# Designing an antibody Fv against SpdB2

The target is the SpdB2 protein from Streptomyces.

Target sequence: MADLTPTPASPGVHVSKPSPYRPATASYACGCGKTRQAQGDDQARELVAAWTDHRSACSGRKESA

Starting Fv, with VH and VL each numbered sequentially: VH: EVKLVESGGGLVKPGGSLKLSCAASGFSLEHYTMSWIRQTPEKRLEWVATITPFFGLKYYPDSVKGRFTISKDNARNTLYLQMSSLRSGDTALYYCTRWDSSKQRFDVWGQGTTVTVSS VL: DVLMTQTPLSLPVSLGDQASISCRSSQSLLAEDGFSPLEWYLQKPGQSPKLLIYKASNRYSGVPDRFSGSGSGTDFTLKISRVEAEDLGVYYCFQGYDPPYTFGSGTKLEIK

Predicted complex (target, then binder):
């Protein structure tokens, strides 16, 4: 039972699919402060896609509003 | 019509290799969890391998891990099982199956292809 | 490994009888979502297995309502309220909860 949940201090994406017959879970965090979590295969796939898009567009640093 | 058709079985000596194919029609195999399940001469059903559309993850029992590889070709709509280091205990009728993850069940089975491992 | 024990191994019946087949797992199959990934299949001679019941109690499309599944955790039952000739064959349970994923040894339903 590993807890590899990303944080803004340790950014990335984590996906867990222990059985092909049970739903997946996923989470991501960016150094900019954004975090997301998902439960379900479709929701986890969408989260990974969102992380990929965010990562390609974001510096990973916090910005003032 | 949703259909699965297995092929590539045959007689092989221990230590040999064989590649099974499963042609899917009536649905896109890319979007489904697909499995190989075998039936022994004693009529026991055994799970052999699963590939999921979720990042192409592959799952095997310890009894075949390192010897069998499940794979797919989405353009040909075909599932494969590459078997190596075959043993007499691998003698079986090999079925290809589709898992419906929304309803969580195996809903489509092929007719099977027979693999016989004999000296 | 999760062992799936089916009883009886052979079940002789007369047409019209009720039949009851048991499947017991060596570990709980209760998932966090409250369901058990436990299925029942029927294999007729010369055919591939066909799904009857999924998630322990849900009938697959086209399966007659004389078939019912029940149970949770470790003990599961398939009942046939009035056996017909087309119901004869070998019944298997399956767990998709914990690897290696396993089938029961089978129960042959046959005429006395």
């Amino acid at each position: 039972m590993a807890d590899l949940t990303p944080t803004p201090a340790s950014p990335g994406v984590h996906v867990s699919k222990p059985s092909p017959y049970r739903p997946a879970t996923a989470s991501y965090a960016c150094g900019c402060g954004k975090t997301r979590q998902a439960q379900g295969d479709d929701q986890a796939r969408e989260l990974v896609a969102a992380w990929t898009d965010h990562r390609s567009a974001c510096s990973g640093r916090k910005e003032s509003a | 019509e949703v259909k699965l058709v297995e092929s590539g079985g045959g007689l092989v000596k221990p230590g040999g290799s064989l590649k099974l194919s499963c042609a899917a029609s009536g649905f896109s195999l890319e979007h489904y969890t697909m499995s190989w399940i075998r039936q022994t001469p004693e009529k026991r059903l055994e799970w052999v391998a699963t590939i999921t559309p979720f990042f192409g993850l592959k799952y095997y029992p310890d009894s075949v891990k390192g010897r069998f590889t499940i794979s797919k070709d989405n353009a040909r709509n075909t599932l494969y099982l590459q078997m190596s280091s075959l043993r007499s205990g691998d003698t079986a009728l090999y079925y290809c199956t589709r898992w419906d993850s929304s309803k969580q069940r195996f809903d489509v089975w092929g007719q099977g292809t027979t693999v016989t491992v004999s000296s | 490994d999760v062992l799936m024990t089916q009883t009886p191994l052979s079940l002789p019946v007369s047409l019209g009888d009720q039949a009851s087949i048991s499947c017991r797992s060596s570990q709980s199959l209760l998932a966090e979502d409250g369901f058990s990934p436990l299925e029942w299949y029927l294999q007729k001679p010369g055919q591939s297995p066909k799904l009857l019941i999924y998630k322990a109690s849900n009938r697959y499309s086209g399966v007659p309502d004389r078939f019912s599944g029940s149970g949770s955790g470790t003990d599961f039952t398939l009942k046939i309220s009035r056996v017909e000739a087309e119901d004869l064959g070998v019944y298997y349970c399956f767990q998709g909860y914990d690897p290696p994923y396993t089938f029961g040894s089978g129960t042959k339903l046959e005429i006395k």

All structures and binding outcomes here are computed predictions, untested by experiment.

## 1. VH Thr52Phe

What happens when a small polar residue in CDR-H2 becomes aromatic?

Prediction: The candidate ranks far higher than the starting design and becomes the running best.

Threonine has no consistent target contact, whereas phenylalanine lies against target Lys17, Ser19 and Pro20, plausibly giving this loop a broad surface to rest on. The pose also shifts: VH Phe54 gains target Arg45, VH Phe55 and Leu57 gain target Val15, and VH Ser35 and Thr50 lose their hydrogen bonds to target Tyr21. The benefit may therefore extend beyond the ring's own contacts.

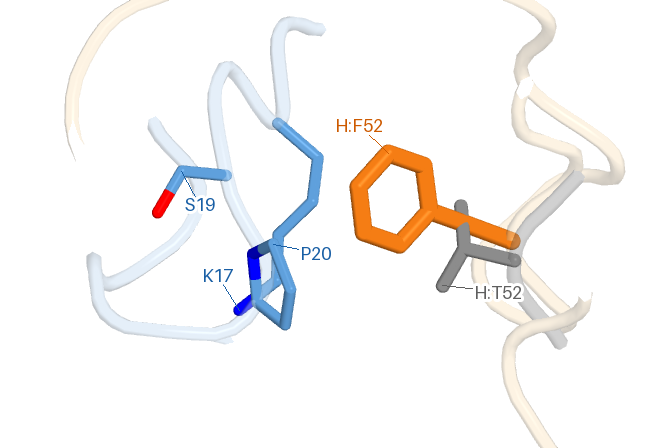
VH Thr52Phe, with the old binder overlaid on the new pose, shows the old side chain in gray, the new in orange and target Lys17, Ser19 and Pro20 in blue. The close-ups each come from a single predicted structure, whose polar contacts are dashed; a bond that most other predictions lack is treated as absent in the text.

## 2. VL Gly96Leu

How does CDR-L3 respond to leucine in place of glycine?

Prediction: The mutation is predicted to boost binding and is carried forward.

The backbone hydrogen bond to target Ser19 survives, and the new side chain meets target Tyr21, probably helping to bury its ring. Elsewhere, VL Glu32 gains a salt bridge to target Arg22 and VL Lys55 reaches target Tyr21, while VL Tyr97 loses contacts with target Ser19 and Tyr21.

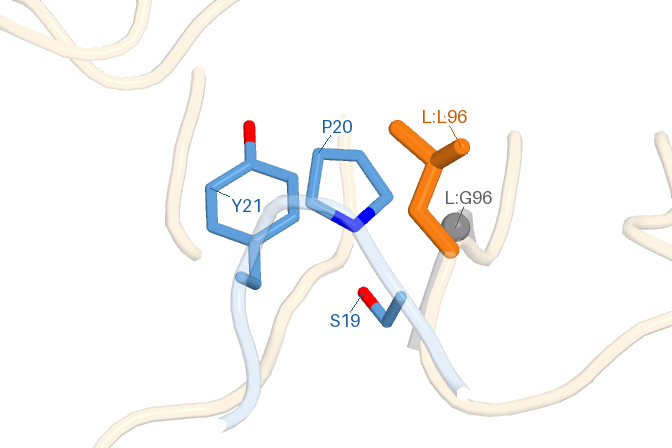
VL Gly96Leu is shown beside target Ser19, Pro20 and Tyr21.

## 3. VL Glu32Asp

Does shortening an acidic side chain in CDR-L1 matter?

Prediction: This candidate ranks lower, so the running best keeps glutamate.

Glutamate forms a salt bridge with target Arg22 and rests against target Pro23. Aspartate does neither and only grazes target Gln39. The charge is the same, which suggests that reach matters here.

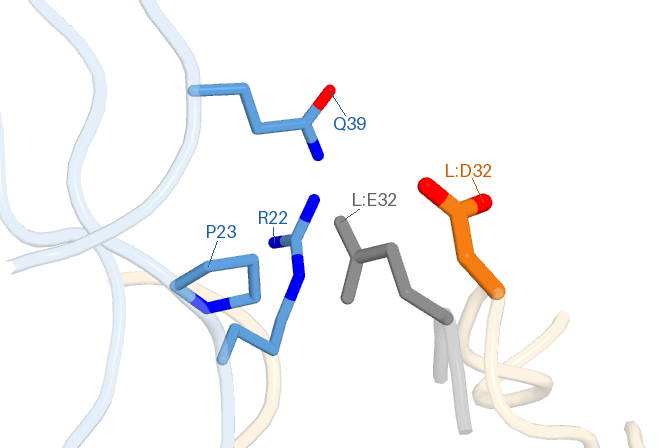
VL Glu32Asp appears with target Arg22, Pro23 and Gln39.

## 4. VL Asp98Thr

What if an acid in CDR-L3 becomes neutral threonine?

Prediction: The ranking holds about level, and the mutation is not kept.

Aspartate also forms a salt bridge with target Arg22, while threonine merely brushes that residue and target Pro18. This bridge appears dispensable, perhaps because VL Glu32 already offers the arginine a countercharge.

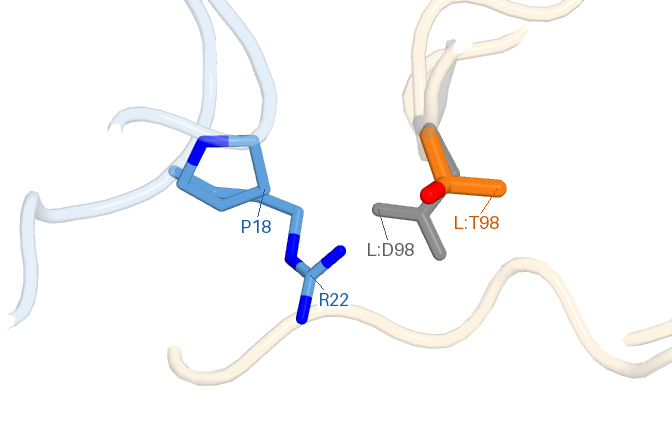
VL Asp98Thr is drawn with target Pro18 and Arg22.

## 5. VH Phe55Met

How does flexible methionine compare with an aromatic ring in CDR-H2?

Prediction: The two rank about equally, and phenylalanine stays.

The ring contacts Val15 on a target strand and Arg45 and Val48 on a target helix. Methionine keeps both valines but loses the arginine, so covering those hydrophobic side chains may be this position's main job.

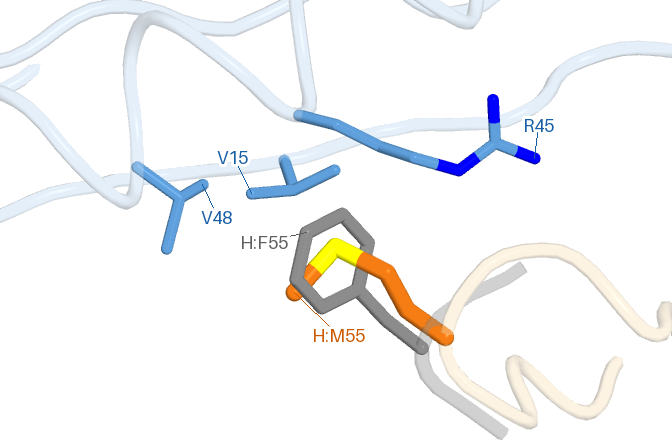
VH Phe55Met is shown with target Val15, Arg45 and Val48.

## 6. VH Phe54Leu

And what if the neighboring phenylalanine becomes leucine?

Prediction: Leucine ranks higher and joins the running best.

Phenylalanine contacts target Val15, Ala24, Asp41, Ala44 and Arg45, of which leucine retains only Arg45. Meanwhile, VH Phe55 gains target Ala44 and VH Leu57 loses target Ser16. A smaller residue may let its neighbor settle against the helix, but the contacts alone do not explain the gain.

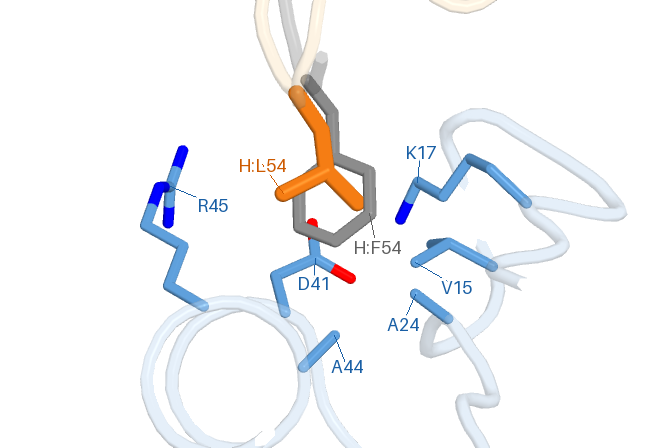
VH Phe54Leu appears among target Val15, Lys17, Ala24, Asp41, Ala44 and Arg45.

## 7. VH Arg105Tyr

What follows from trading a positive charge in CDR-H3 for tyrosine?

Prediction: Expected binding is essentially unchanged, and the running best stands.

Both side chains make only glancing contact with target Tyr21. The position probably contributes too little to the interface for this change in chemistry to register.

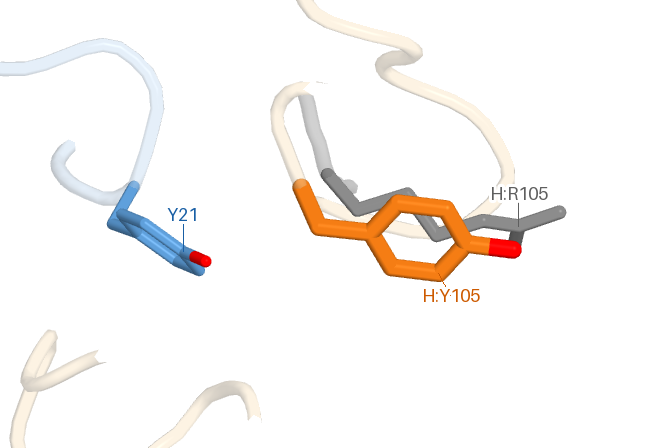
VH Arg105Tyr is drawn beside target Tyr21.

## 8. VH Gln104Val

One position earlier, how does branched, nonpolar valine fare?

Prediction: It ranks about the same as glutamine, which is retained.

Glutamine lies against target Tyr21 and bonds to it through a backbone hydrogen bond, whereas valine has no lasting target contact. The contacts leave it unclear why that loss costs so little.

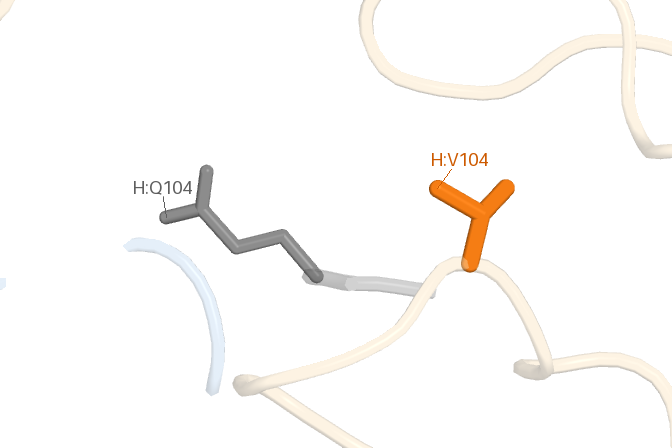
VH Gln104Val is shown with the old binder overlaid on the new pose and no target residue near enough to draw.

## 9. VL Pro37Ala

What does replacing a CDR-L1 proline with alanine do?

Prediction: The candidate roughly ties with the running best and is set aside.

Both residues contact target Tyr21, so the proline ring seems unnecessary for that role. Nearby, close contact with target Arg22 passes from VL Ala31 to VL Glu32, possibly an even exchange.

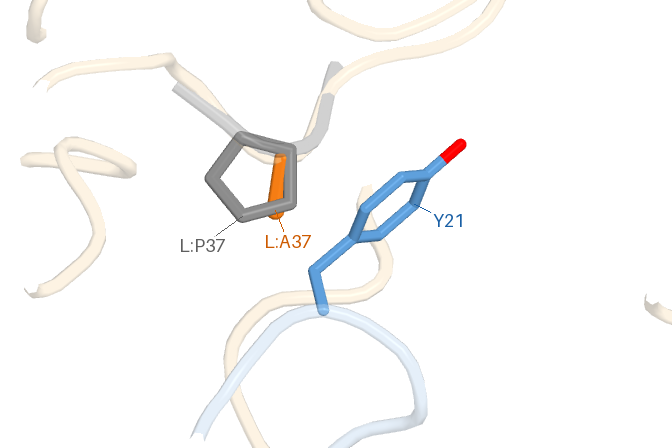
VL Pro37Ala appears next to target Tyr21.

## 10. VH Phe52Arg

Back in CDR-H2, what happens with long, positively charged arginine?

Prediction: The mutation is predicted to diminish binding greatly, and phenylalanine remains.

The ring sits against target Lys17, Ser19 and Pro20. With arginine, the complex cannot be placed reliably, so its contacts are unknown. Losing the ring while bringing a positive charge near the target lysine is a plausible cause.

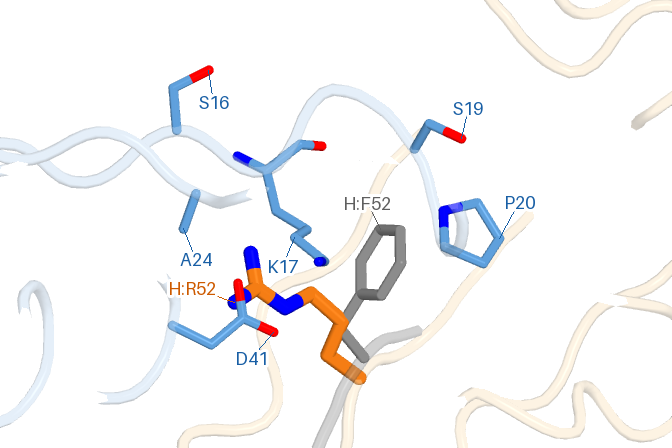
VH Phe52Arg is overlaid on the earlier design's pose, with target Ser16, Lys17, Ser19, Pro20, Ala24 and Asp41.

## 11. VH Tyr59Phe

What is the effect of removing a single hydroxyl from CDR-H2?

Prediction: The candidate ranks lower and is dropped.

Both rings lean on target Lys17, but only tyrosine forms a hydrogen bond to its backbone. Since the hydroxyl is the only chemical difference, that bond is the likely source of tyrosine's advantage.

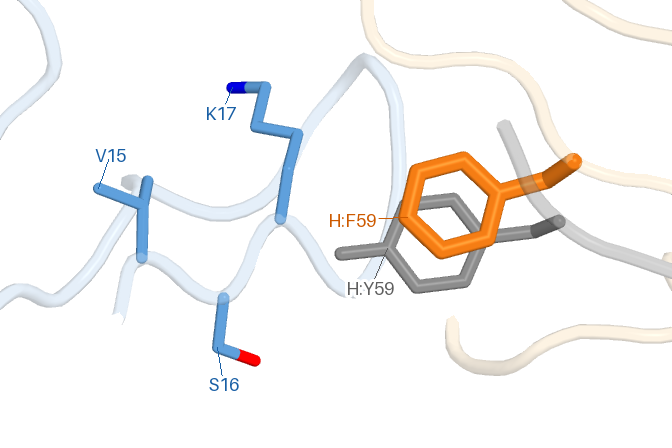
VH Tyr59Phe is shown with target Val15, Ser16 and Lys17.

## 12. VH Phe52Lys

How does lysine, slimmer than arginine, fare at VH position 52?

Prediction: It ranks far lower than the running best, which keeps phenylalanine.

Again, no trustworthy arrangement emerges to compare with the ring's contacts at target Lys17, Ser19 and Pro20. Threonine, arginine and lysine all trail phenylalanine, suggesting that this site favors a broad nonpolar face and that length alone is insufficient.

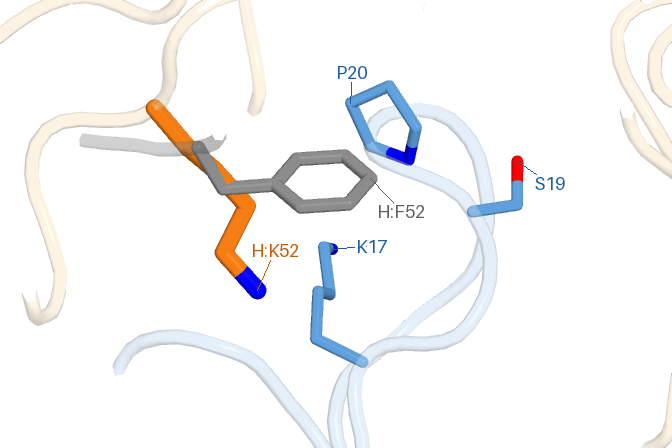
VH Phe52Lys is drawn with target Lys17, Ser19 and Pro20.

## 13. VL Glu32Pro

What if the CDR-L1 glutamate gives way to rigid proline?

Prediction: Proline is predicted to diminish binding and is not adopted.

The salt bridge to target Arg22 and the contact with target Pro23 disappear, with nothing stable in their place. VL Ala31 also loses target Arg22, and VL Glu39 loses its hydrogen bond and packing with target Tyr21. As with aspartate, the missing bridge probably matters, and proline may also distort the loop.

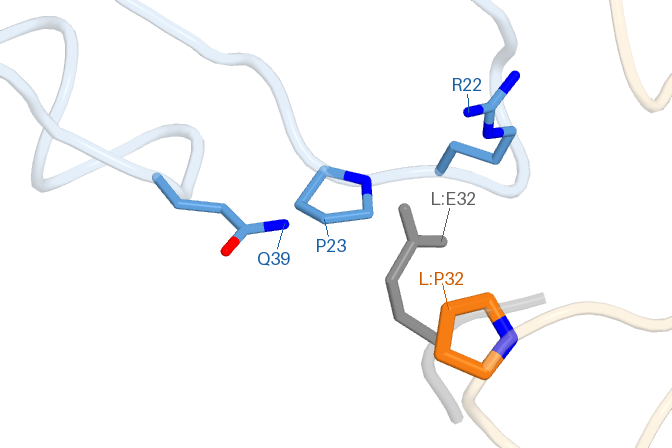
VL Glu32Pro appears beside target Arg22, Pro23 and Gln39.

## 14. VL Pro99Lys

Does swapping a CDR-L3 proline for lysine move the ranking?

Prediction: It hardly moves, so proline stays.

Proline's contact with target Pro18 gives way to a hydrogen bond from lysine to the backbone of target Lys17. VL Asp98 loses its salt bridge to target Arg22, a loss also tolerated in candidate 4. These changes may offset each other, or each may be minor.

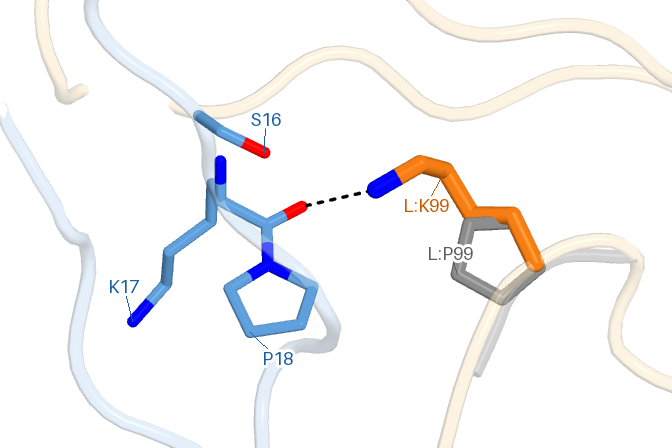
VL Pro99Lys is shown with target Ser16, Lys17 and Pro18.

## 15. VH Phe106Ile

How does CDR-H3 respond when phenylalanine becomes isoleucine?

Prediction: The candidate ranks lower, leaving the running best as it is.

Phenylalanine only skims target Pro20, and isoleucine only skims target Tyr21. However, VH Trp99, VL Glu39 and VL Lys55 all lose their packing against that tyrosine. The phenylalanine ring probably acts indirectly, supporting the residues that surround it.

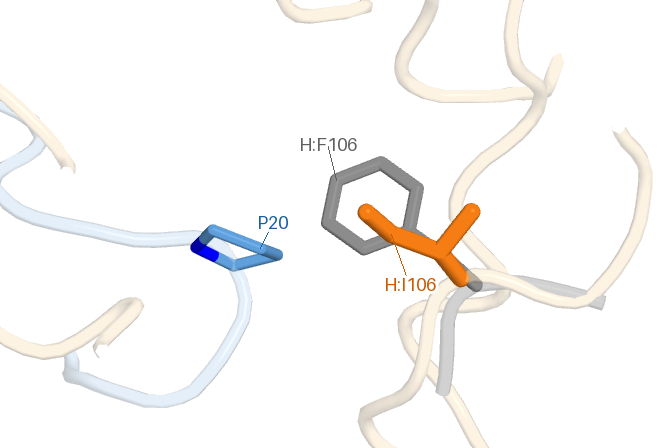
VH Phe106Ile is drawn near target Pro20.

## The overall best and what SpdB2 wants from a binder

The overall best is candidate 6, carrying VH Thr52Phe/Phe54Leu and VL Gly96Leu. It ranks far higher than the start, and its interface is predicted with confidence.

Final Fv: VH: EVKLVESGGGLVKPGGSLKLSCAASGFSLEHYTMSWIRQTPEKRLEWVATIFPLFGLKYYPDSVKGRFTISKDNARNTLYLQMSSLRSGDTALYYCTRWDSSKQRFDVWGQGTTVTVSS VL: DVLMTQTPLSLPVSLGDQASISCRSSQSLLAEDGFSPLEWYLQKPGQSPKLLIYKASNRYSGVPDRFSGSGSGTDFTLKISRVEAEDLGVYYCFQLYDPPYTFGSGTKLEIK

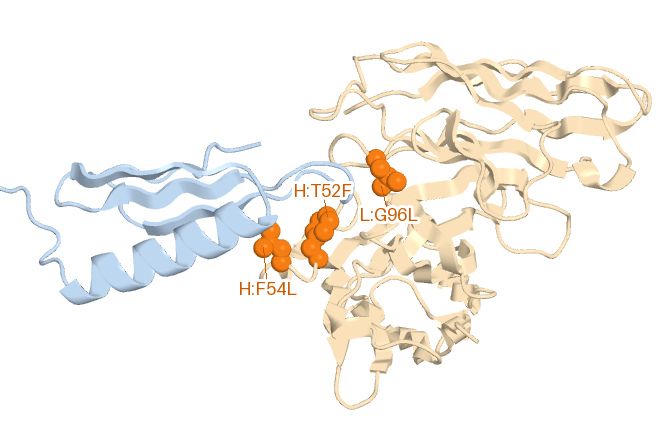
The final complex shows the target in pale blue, the binder in pale orange and the side chains that differ from the start as orange spheres.

The predictions favor a binder that wraps the target loop from Lys17 to Pro23. At one end, they prefer a nonpolar aromatic ring at VH 52 and a tyrosine at VH 59 whose hydroxyl reaches the target backbone. Around target Tyr21, they favor leucine over glycine at VL 96, with VH Phe106 apparently bracing the site. At target Arg22, they favor an acid with glutamate's reach at VL 32.

Beside the target helix, leucine is preferred to phenylalanine at VH 54, while either phenylalanine or methionine serves at VH 55. The mutations tried at VH 104 and 105 and at VL 37, 98 and 99 make little difference.

For better predicted binding, avoid a positive charge at VH 52, loss of the hydroxyl at VH 59, aspartate or proline at VL 32, and isoleucine in place of the ring at VH 106.